The target is a putative pre-16S rRNA nuclease from an Acidobacteriota bacterium.

Target sequence: MRWLSLDHGTKRLGLAVCDPSEFLFTPKGVWSMEESPILPRLVQFCHEEGIQALCVGFPEHQDGSPSLTAPAAEAFANELARVTGLPLCMIGEHLTSAMAETRMREEGVPAGQFSKWIDAYAAMILLEECVGERRREGRPLDQI

Starting minibinder sequence: NEEEEELIEIEARLLLKHFERIGKNPKEAKKALREFIEENEEYSPRTKKLIEKVRRLLDRVEKEERKKKRR

Predicted starting complex, target first:
């Protein structure tokens, strides 16, 4: 499936996608949550890009306790899924910012660009984890 | 506009790094490389060198496919 992954923040939204074969994962941008109606823009993006499934991250504390921003991410994800009609996967964010910085460094992104693109790379990492978990869980669970 | 150029450069680098995986899905990789090039063919001098590298990668993928058909 061609997934859209979102790293939801109060001010910024990180975007990443994958190809229909779930082989190539690409950061697609960081959008302001404050400058325009975000849901109509996302609906149009999903249509134009042929998105078939949604992945939305929710922030967690390392001890597994709910973050104060987790309810906002969940409400956002549910509304997007409702208006697009697309299947939704929620995934917990663990060490995602540190992994995003490491990935950008490995991929030769100039250090001066890290703060600009970190949320898009975080979205890419979340999608890689989401797809990876689904592939492991897609094994026959009735074969204990 | 500067941000758009930065994203083009990021995507180009990801396509180039991903070359080792092309053997598993050459049809999808070829499609992704062609689409990227077509979307960015008339873009700025800043991105030109990276786009040319992606074009050379596409040429290699296509050459390897022709090689497999020569049997």
């Amino acid at each position: 499936m061609r997934w859209l992954s979102l790293d939801h923040g109060t001010k910024r939204l990180g975007l990443a996608v994958c190809d229909p074969s779930e082989f190539l994962f690409t950061p697609k941008g960081v959008w302001s949550m404050e400058e325009s109606p975000i849901l109509p823009r996302l609906v149009q993006f999903c249509h134009e890009e042929g998105i078939q499934a949604l992945c939305v991250g929710f922030p967690e504390h390392q001890d597994g306790s709910p973050s104060l921003t987790a309810p906002a991410a969940e409400a956002f994800a549910n509304e997007l899924a409702r208006v697009t009609g697309l299947p939704l996967c929620m995934i917990g964010e663990h060490l995602t910012s540190a992994m995003a910085e490491t990935r950008m460094r490995e991929e030769g992104v100039p250090a001066g660009q890290f703060s600009k693109w970190i949320d898009a790379y975080a979205a890419m990492i979340l999608l890689e984890e989401c797809v990876g978990e689904r592939r492991r869980e897609g094994r026959p669970l009735d074969q204990i | 506009n500067e941000e758009e150029e930065e994203l083009i450069e990021i995507e180009a680098r990801l396509l180039l790094k991903h070359f080792e995986r092309i053997g598993k899905n050459p049809k999808e990789a070829k499609k992704a490389l062609r689409e990227f090039i077509e979307e960015n063919e008339e873009y700025s001098p800043r991105t030109k060198k990276l786009i040319e590298k992606v074009r050379r990668l596409l040429d290699r993928v296509e050459k390897e496919e022709r090689k497999k058909k020569r049997r």

All structures and binding effects described here are computed predictions, and none has been measured.

Problem. The binder's His18 lies against target Phe23 and Leu24 and hydrogen-bonds to the Phe23 backbone, while its Ile22 grazes Phe23. What do H18F and I22M do together?

Solution. Predicted binding is greatly reduced, and no reliable complex emerges. Phenylalanine cannot supply histidine's hydrogen bond, which may matter, but either replacement could be responsible. The starting design remains the parent, the best design so far, on which the next trial builds.

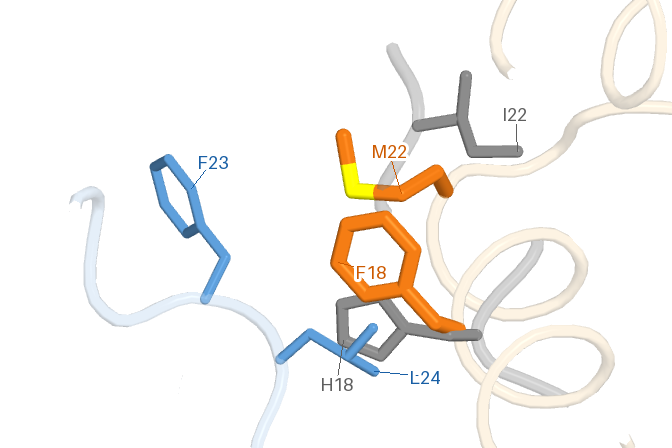
H18F and I22M beside target Phe23 and Leu24, with old side chains gray, new ones orange and target residues blue. Throughout, dashed lines are the polar contacts of just the one model drawn; the text follows the consensus of the predictions, so the two can differ.

Problem. The binder's Ile22 sits at the edge of target Phe23, and its Glu39, in helix 2, has no lasting target contact. What follows from I22H with E39A?

Solution. Predicted binding is essentially unchanged, so the parent stays. Neither new residue engages the target. Binder Ala29 takes over from Asn25 against target Phe23, and binder Glu6 loses its packing against target Gln113 and Lys116.

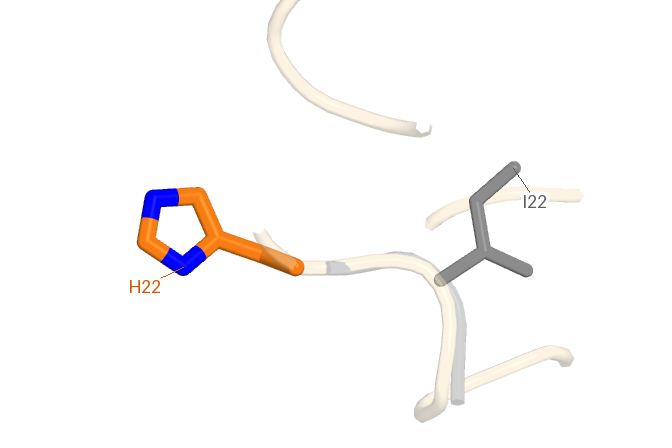
I22H, with the old binder laid onto the new pose and no target residue near enough to draw.

Problem. In helix 1, binder Leu14 rests against target Thr26, Pro27 and Glu107. What if L14V is combined with I22H, at the margin of target Phe23?

Solution. This design is expected to be a stronger binder and becomes the parent. Val14 keeps only the Pro27 contact, and His22 has no stable partner. Binder Arg13 now meets target Gly108 and Val109 and hydrogen-bonds to the Gly108 backbone. A shorter residue at 14 may let the helix settle toward that loop, though L14V is not tested alone.

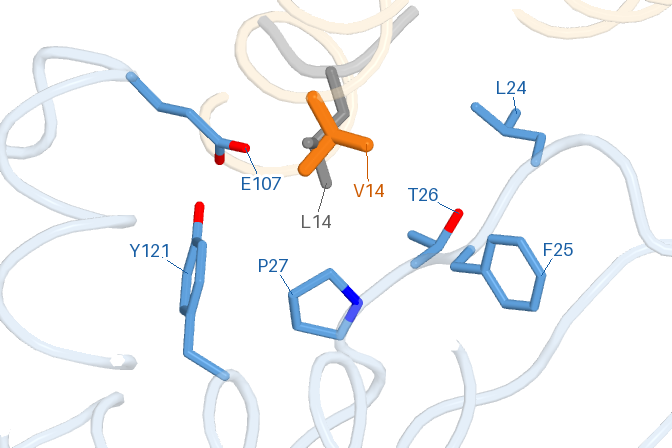
L14V with target Leu24, Phe25, Thr26, Pro27, Glu107 and Tyr121.

Problem. Binder Ile10 nestles against target Pro27, Trp117 and Tyr121, and binder Leu15 touches target Leu24. How does the pair I10V and L15Q fare?

Solution. It is predicted to be highly deleterious, leaving no trustworthy bound structure. Shortening one hydrophobic side chain and making another polar plausibly weakens the helix's nonpolar face, but their shares cannot be separated.

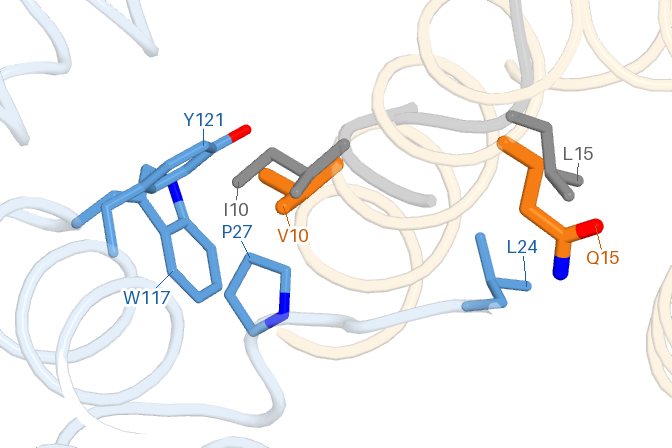
I10V and L15Q with target Leu24, Pro27, Trp117 and Tyr121.

Problem. The binder's Val14 contacts target Pro27, and its Glu28 leans on target Phe23. What happens with V14F and E28M?

Solution. The variant is expected to be a much weaker binder, and its placement is uncertain. An aromatic ring may be too bulky where position 14 faces the target's strand, although Met28 could also contribute.

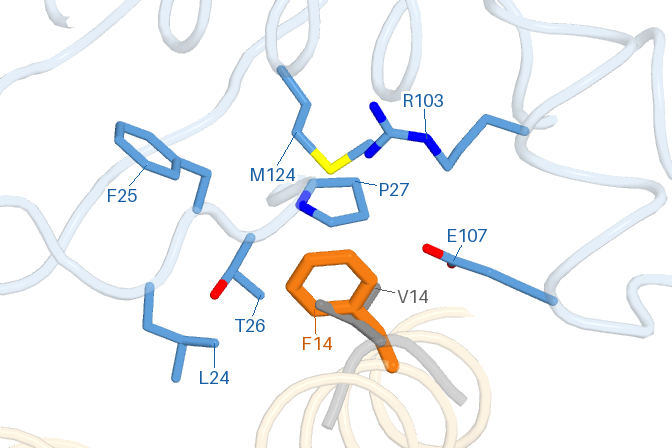
V14F with target Leu24, Phe25, Thr26, Pro27, Arg103, Glu107 and Met124.

Problem. Binder Arg56, in helix 3, makes no persistent contact with the target. What does R56A do?

Solution. The replacement is predicted to be neutral and is not kept. Ala56 also stays out of the interface, which probably explains the result. Elsewhere, binder Ile10 trades target Pro27 for Val109, and binder Val14 adds target Thr26 and Tyr121.

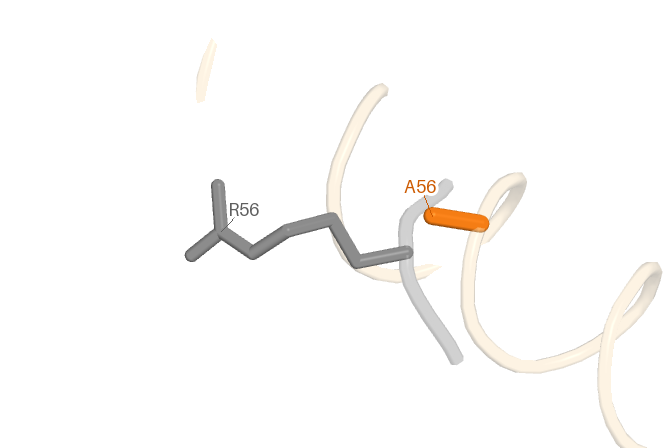
R56A, with no target residue close enough to draw.

Problem. Binder Val14 sits against target Pro27. What is the effect of V14A alone?

Solution. Predicted binding is about the same, and valine stays. Ala14 only skims target Phe25, Thr26, Pro27, Glu107 and Tyr121. The binder's Ile10, Leu15 and Ala29 gain contacts with target Val109, Thr26 and Leu24, respectively, perhaps compensating for the smaller side chain.

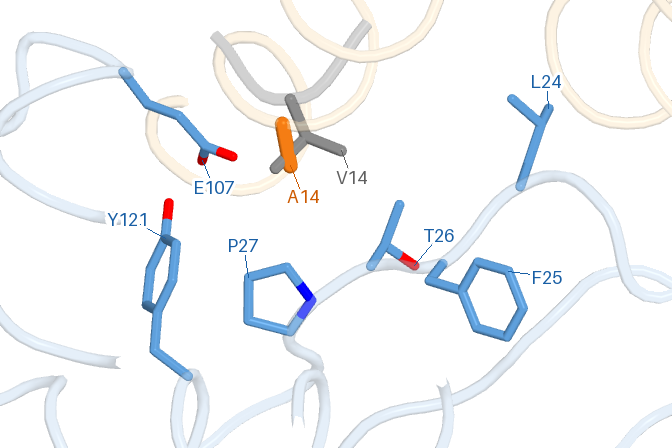
V14A with target Leu24, Phe25, Thr26, Pro27, Glu107 and Tyr121.

Problem. Binder Arg13 runs along target Glu107, Gly108 and Val109, hydrogen-bonding to the Gly108 backbone. How does R13Y compare?

Solution. Predicted binding is reduced. Tyr13 covers the same residues and reaches target Pro110, but the hydrogen bond is gone. Arginine's flexible, positively charged side chain suits an exposed backbone carbonyl near a glutamate, and extra packing apparently cannot make up for its loss.

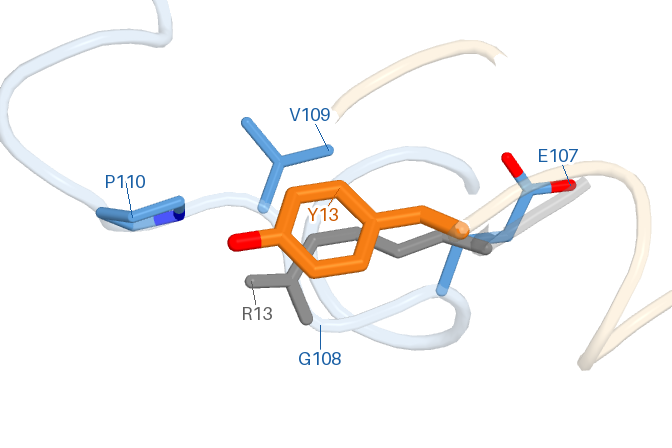
R13Y with target Glu107, Gly108, Val109 and Pro110.

Problem. The binder's Arg13 bonds to target Gly108, while its Ala29 brushes target Phe23. What comes of R13E with A29V?

Solution. The pair is predicted to be strongly deleterious, with no dependable binding arrangement. Glutamate cannot donate arginine's hydrogen bond and may repel target Glu107, though an effect of Val29 cannot be excluded.

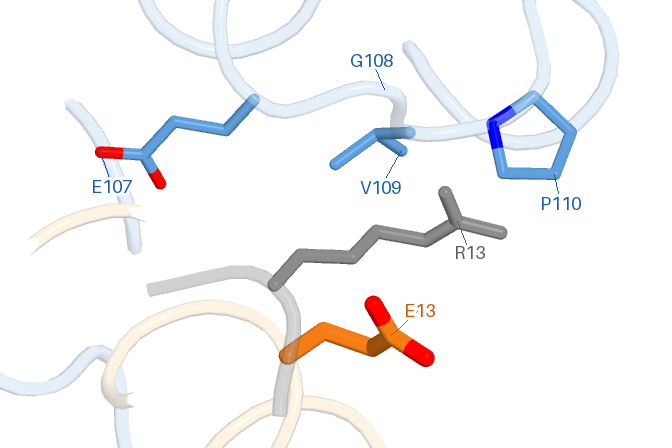
R13E with target Glu107, Gly108, Val109 and Pro110.

Problem. This trial changes binder Arg13, on the target's Gly108 loop, and binder Glu28, against target Phe23. What do R13S and E28R yield?

Solution. A far weaker binder is expected, and the complex cannot be modelled with confidence. Serine is probably too short to reach as arginine does. That fits the other replacements at 13, but the charge reversal at 28 may also cost something.

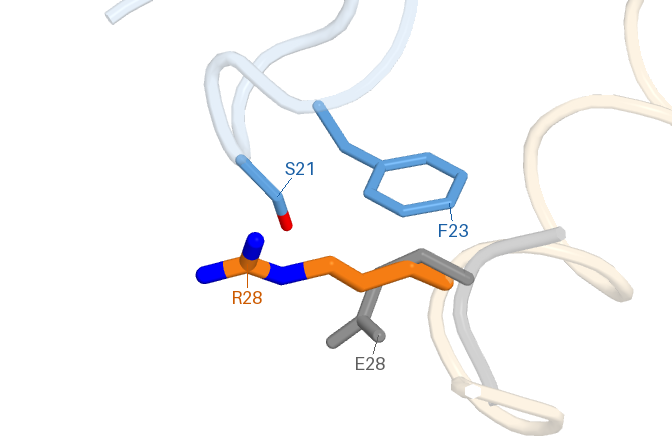
E28R with target Ser21 and Phe23.

Problem. Binder Glu6 touches target Gln113, forms a salt bridge with Lys116 and hydrogen-bonds to Trp117. Binder Arg21 pairs with target Glu106 but lies near the like charge of target Arg103. What about E6Q with R21W?

Solution. Predicted binding is sharply reduced, and no convincing complex remains to inspect. Both replacements remove a charge, but the trouble could instead lie in what they introduce, such as tryptophan's bulk.

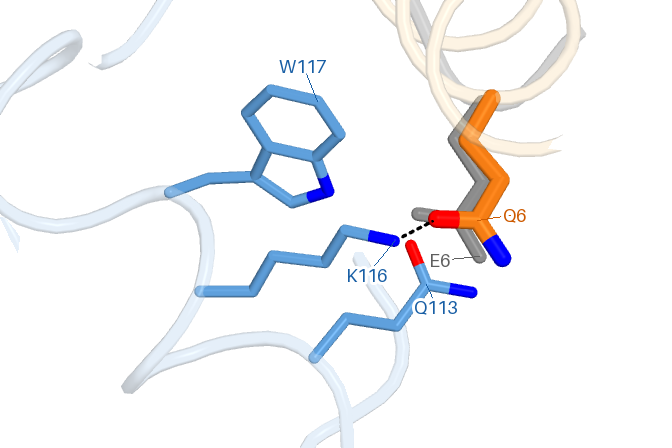
E6Q with target Gln113, Lys116 and Trp117.

Problem. Take the same binder residues, Glu6 and Arg21, with their salt bridges to target Lys116 and Glu106. What do E6G and R21S do?

Solution. Together they are predicted to be neutral, and the parent is retained. Gly6 just grazes target Trp117, Ser21 has no regular partner, and binder Val14 gains target Thr26, Tyr121 and Met124. The salt bridges appear dispensable here, suggesting that the previous trial suffers from an incoming side chain.

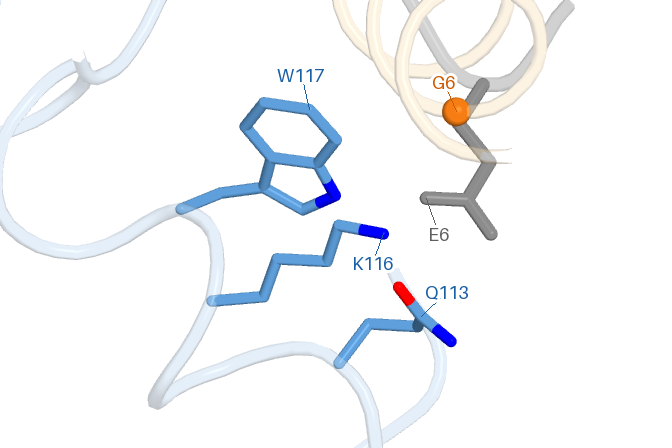
E6G with target Gln113, Lys116 and Trp117.

Problem. Binder Glu28 lies against target Phe23. How does a hydrophobic residue, E28L, perform there?

Solution. Predicted binding is effectively unchanged, so glutamate stays. Leu28 contacts target Ser21 and Phe23, and binder His18 regains its hydrogen bond to the Phe23 backbone. Position 28 seems not to require a negative charge.

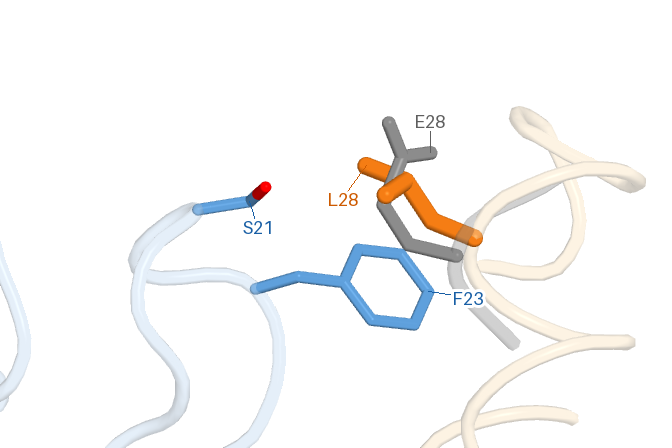
E28L with target Ser21 and Phe23.

Problem. The binder's Glu9 and Ala29 make only glancing contact with target Gln113 and Phe23, respectively. What results from E9S and A29I?

Solution. The design is expected to bind about as well as the parent and is set aside. Ser9 is disengaged, while Ile29 settles against Phe23. Any gain from that packing may be small or offset by the other replacement.

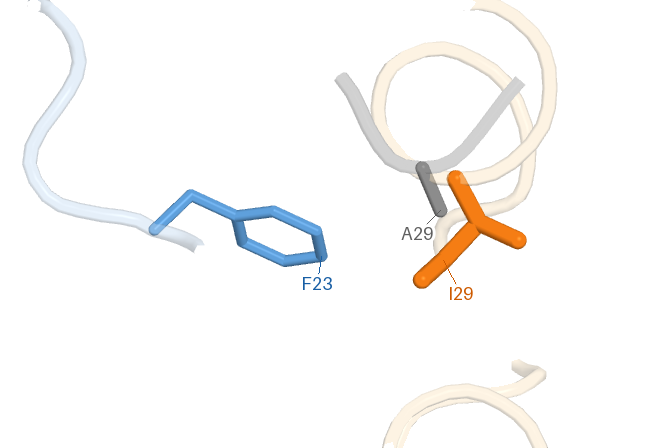
A29I with target Phe23.

Problem. Binder Leu7 contacts target Lys28, Gly29 and Trp117, and binder Ala29 scarcely reaches target Phe23. What do L7Q and A29M bring?

Solution. Predicted binding is improved, and both enter the parent. Gln7 keeps the Lys28 and Trp117 contacts and hydrogen-bonds to the target's Pro27 backbone, while Met29 lies against Phe23. Binder Ile10 gains target Val109 and binder His18 bonds to the Phe23 backbone, although binder Glu6 loses its Gln113 contact and Trp117 hydrogen bond. An amide suits exposed strand backbone and methionine suits an aromatic ring, so either or both may help.

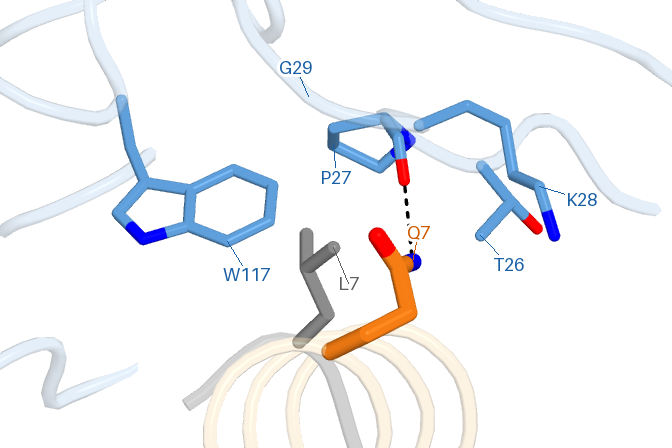
L7Q with target Thr26, Pro27, Lys28, Gly29 and Trp117.

Problem. In helix 2, binder Ala32 lightly touches target Leu24. What does A32L change?

Solution. It is predicted to be neutral and is not adopted. Leu32 reaches target Asp19, Phe23 and Leu24. Placing a nonpolar group against charged Asp19 may cancel the value of the added hydrophobic packing.

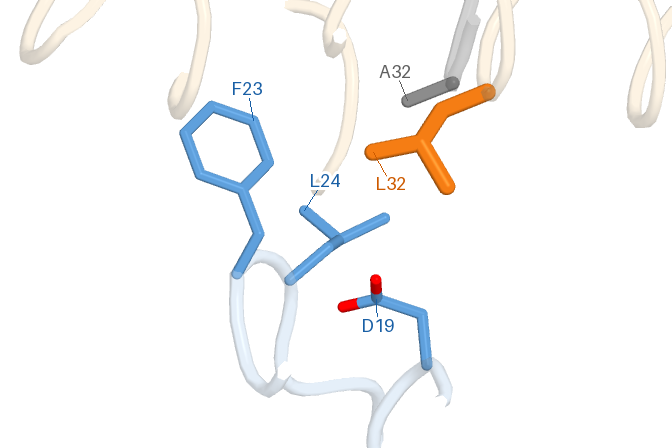
A32L with target Asp19, Phe23 and Leu24.

Problem. Starting again from binder Ala32 and its faint contact with target Leu24, what does A32V change?

Solution. The replacement is predicted to be beneficial and is carried forward. Val32 fits against target Phe23 and Leu24 without pressing on Asp19, and binder His22 now meets Phe23 too. Valine seems large enough to cover the hydrophobic patch while stopping short of its charged rim.

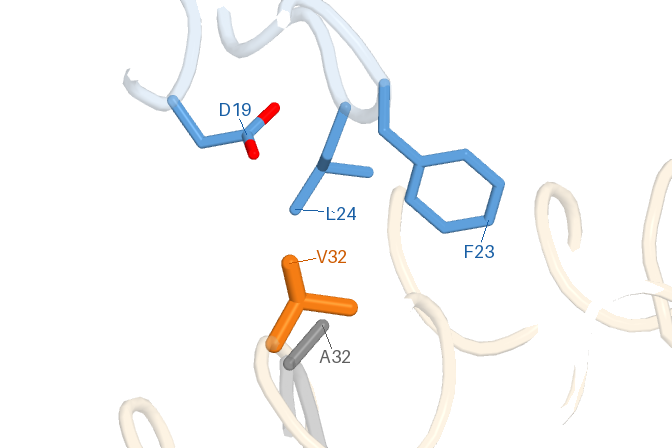
A32V with target Asp19, Phe23 and Leu24.

The best design overall carries L7Q, L14V, I22H, A29M and A32V. Its interface is confidently modelled, and it is expected to be a much stronger binder than the starting design.

Final sequence: NEEEEEQIEIEARVLLKHFERHGKNPKEMKKVLREFIEENEEYSPRTKKLIEKVRRLLDRVEKEERKKKRR

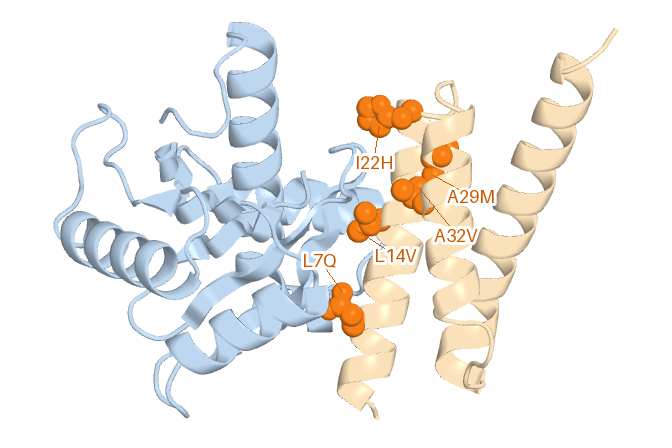
The whole final complex, with the target pale blue, the binder pale orange and side chains that differ from the start as orange spheres.

The predictions favor a binder whose first helix combines a nonpolar face with hydrogen bonds to the target's backbone. Binder Ile10, Val14 and Leu15 cover target Leu24, Pro27, Val109, Trp117 and Tyr121, with small valine or alanine suiting position 14. Around them, binder Gln7, Arg13 and His18 bond to the backbones of target Pro27, Gly108 and Phe23, respectively, and Arg13 has the most direct support. The predictions also favor enclosing target Phe23 and Leu24 from helix 2, with valine rather than alanine or leucine at 32 and possibly methionine at 29.

They argue against tyrosine at binder position 13. On the less certain evidence of paired replacements, they also discourage glutamate or serine there, large aromatics at 14, 18 or 21, and trimming Ile10 while making Leu15 polar. The charges at binder positions 6, 21 and 28 appear to matter less than side chains that fit.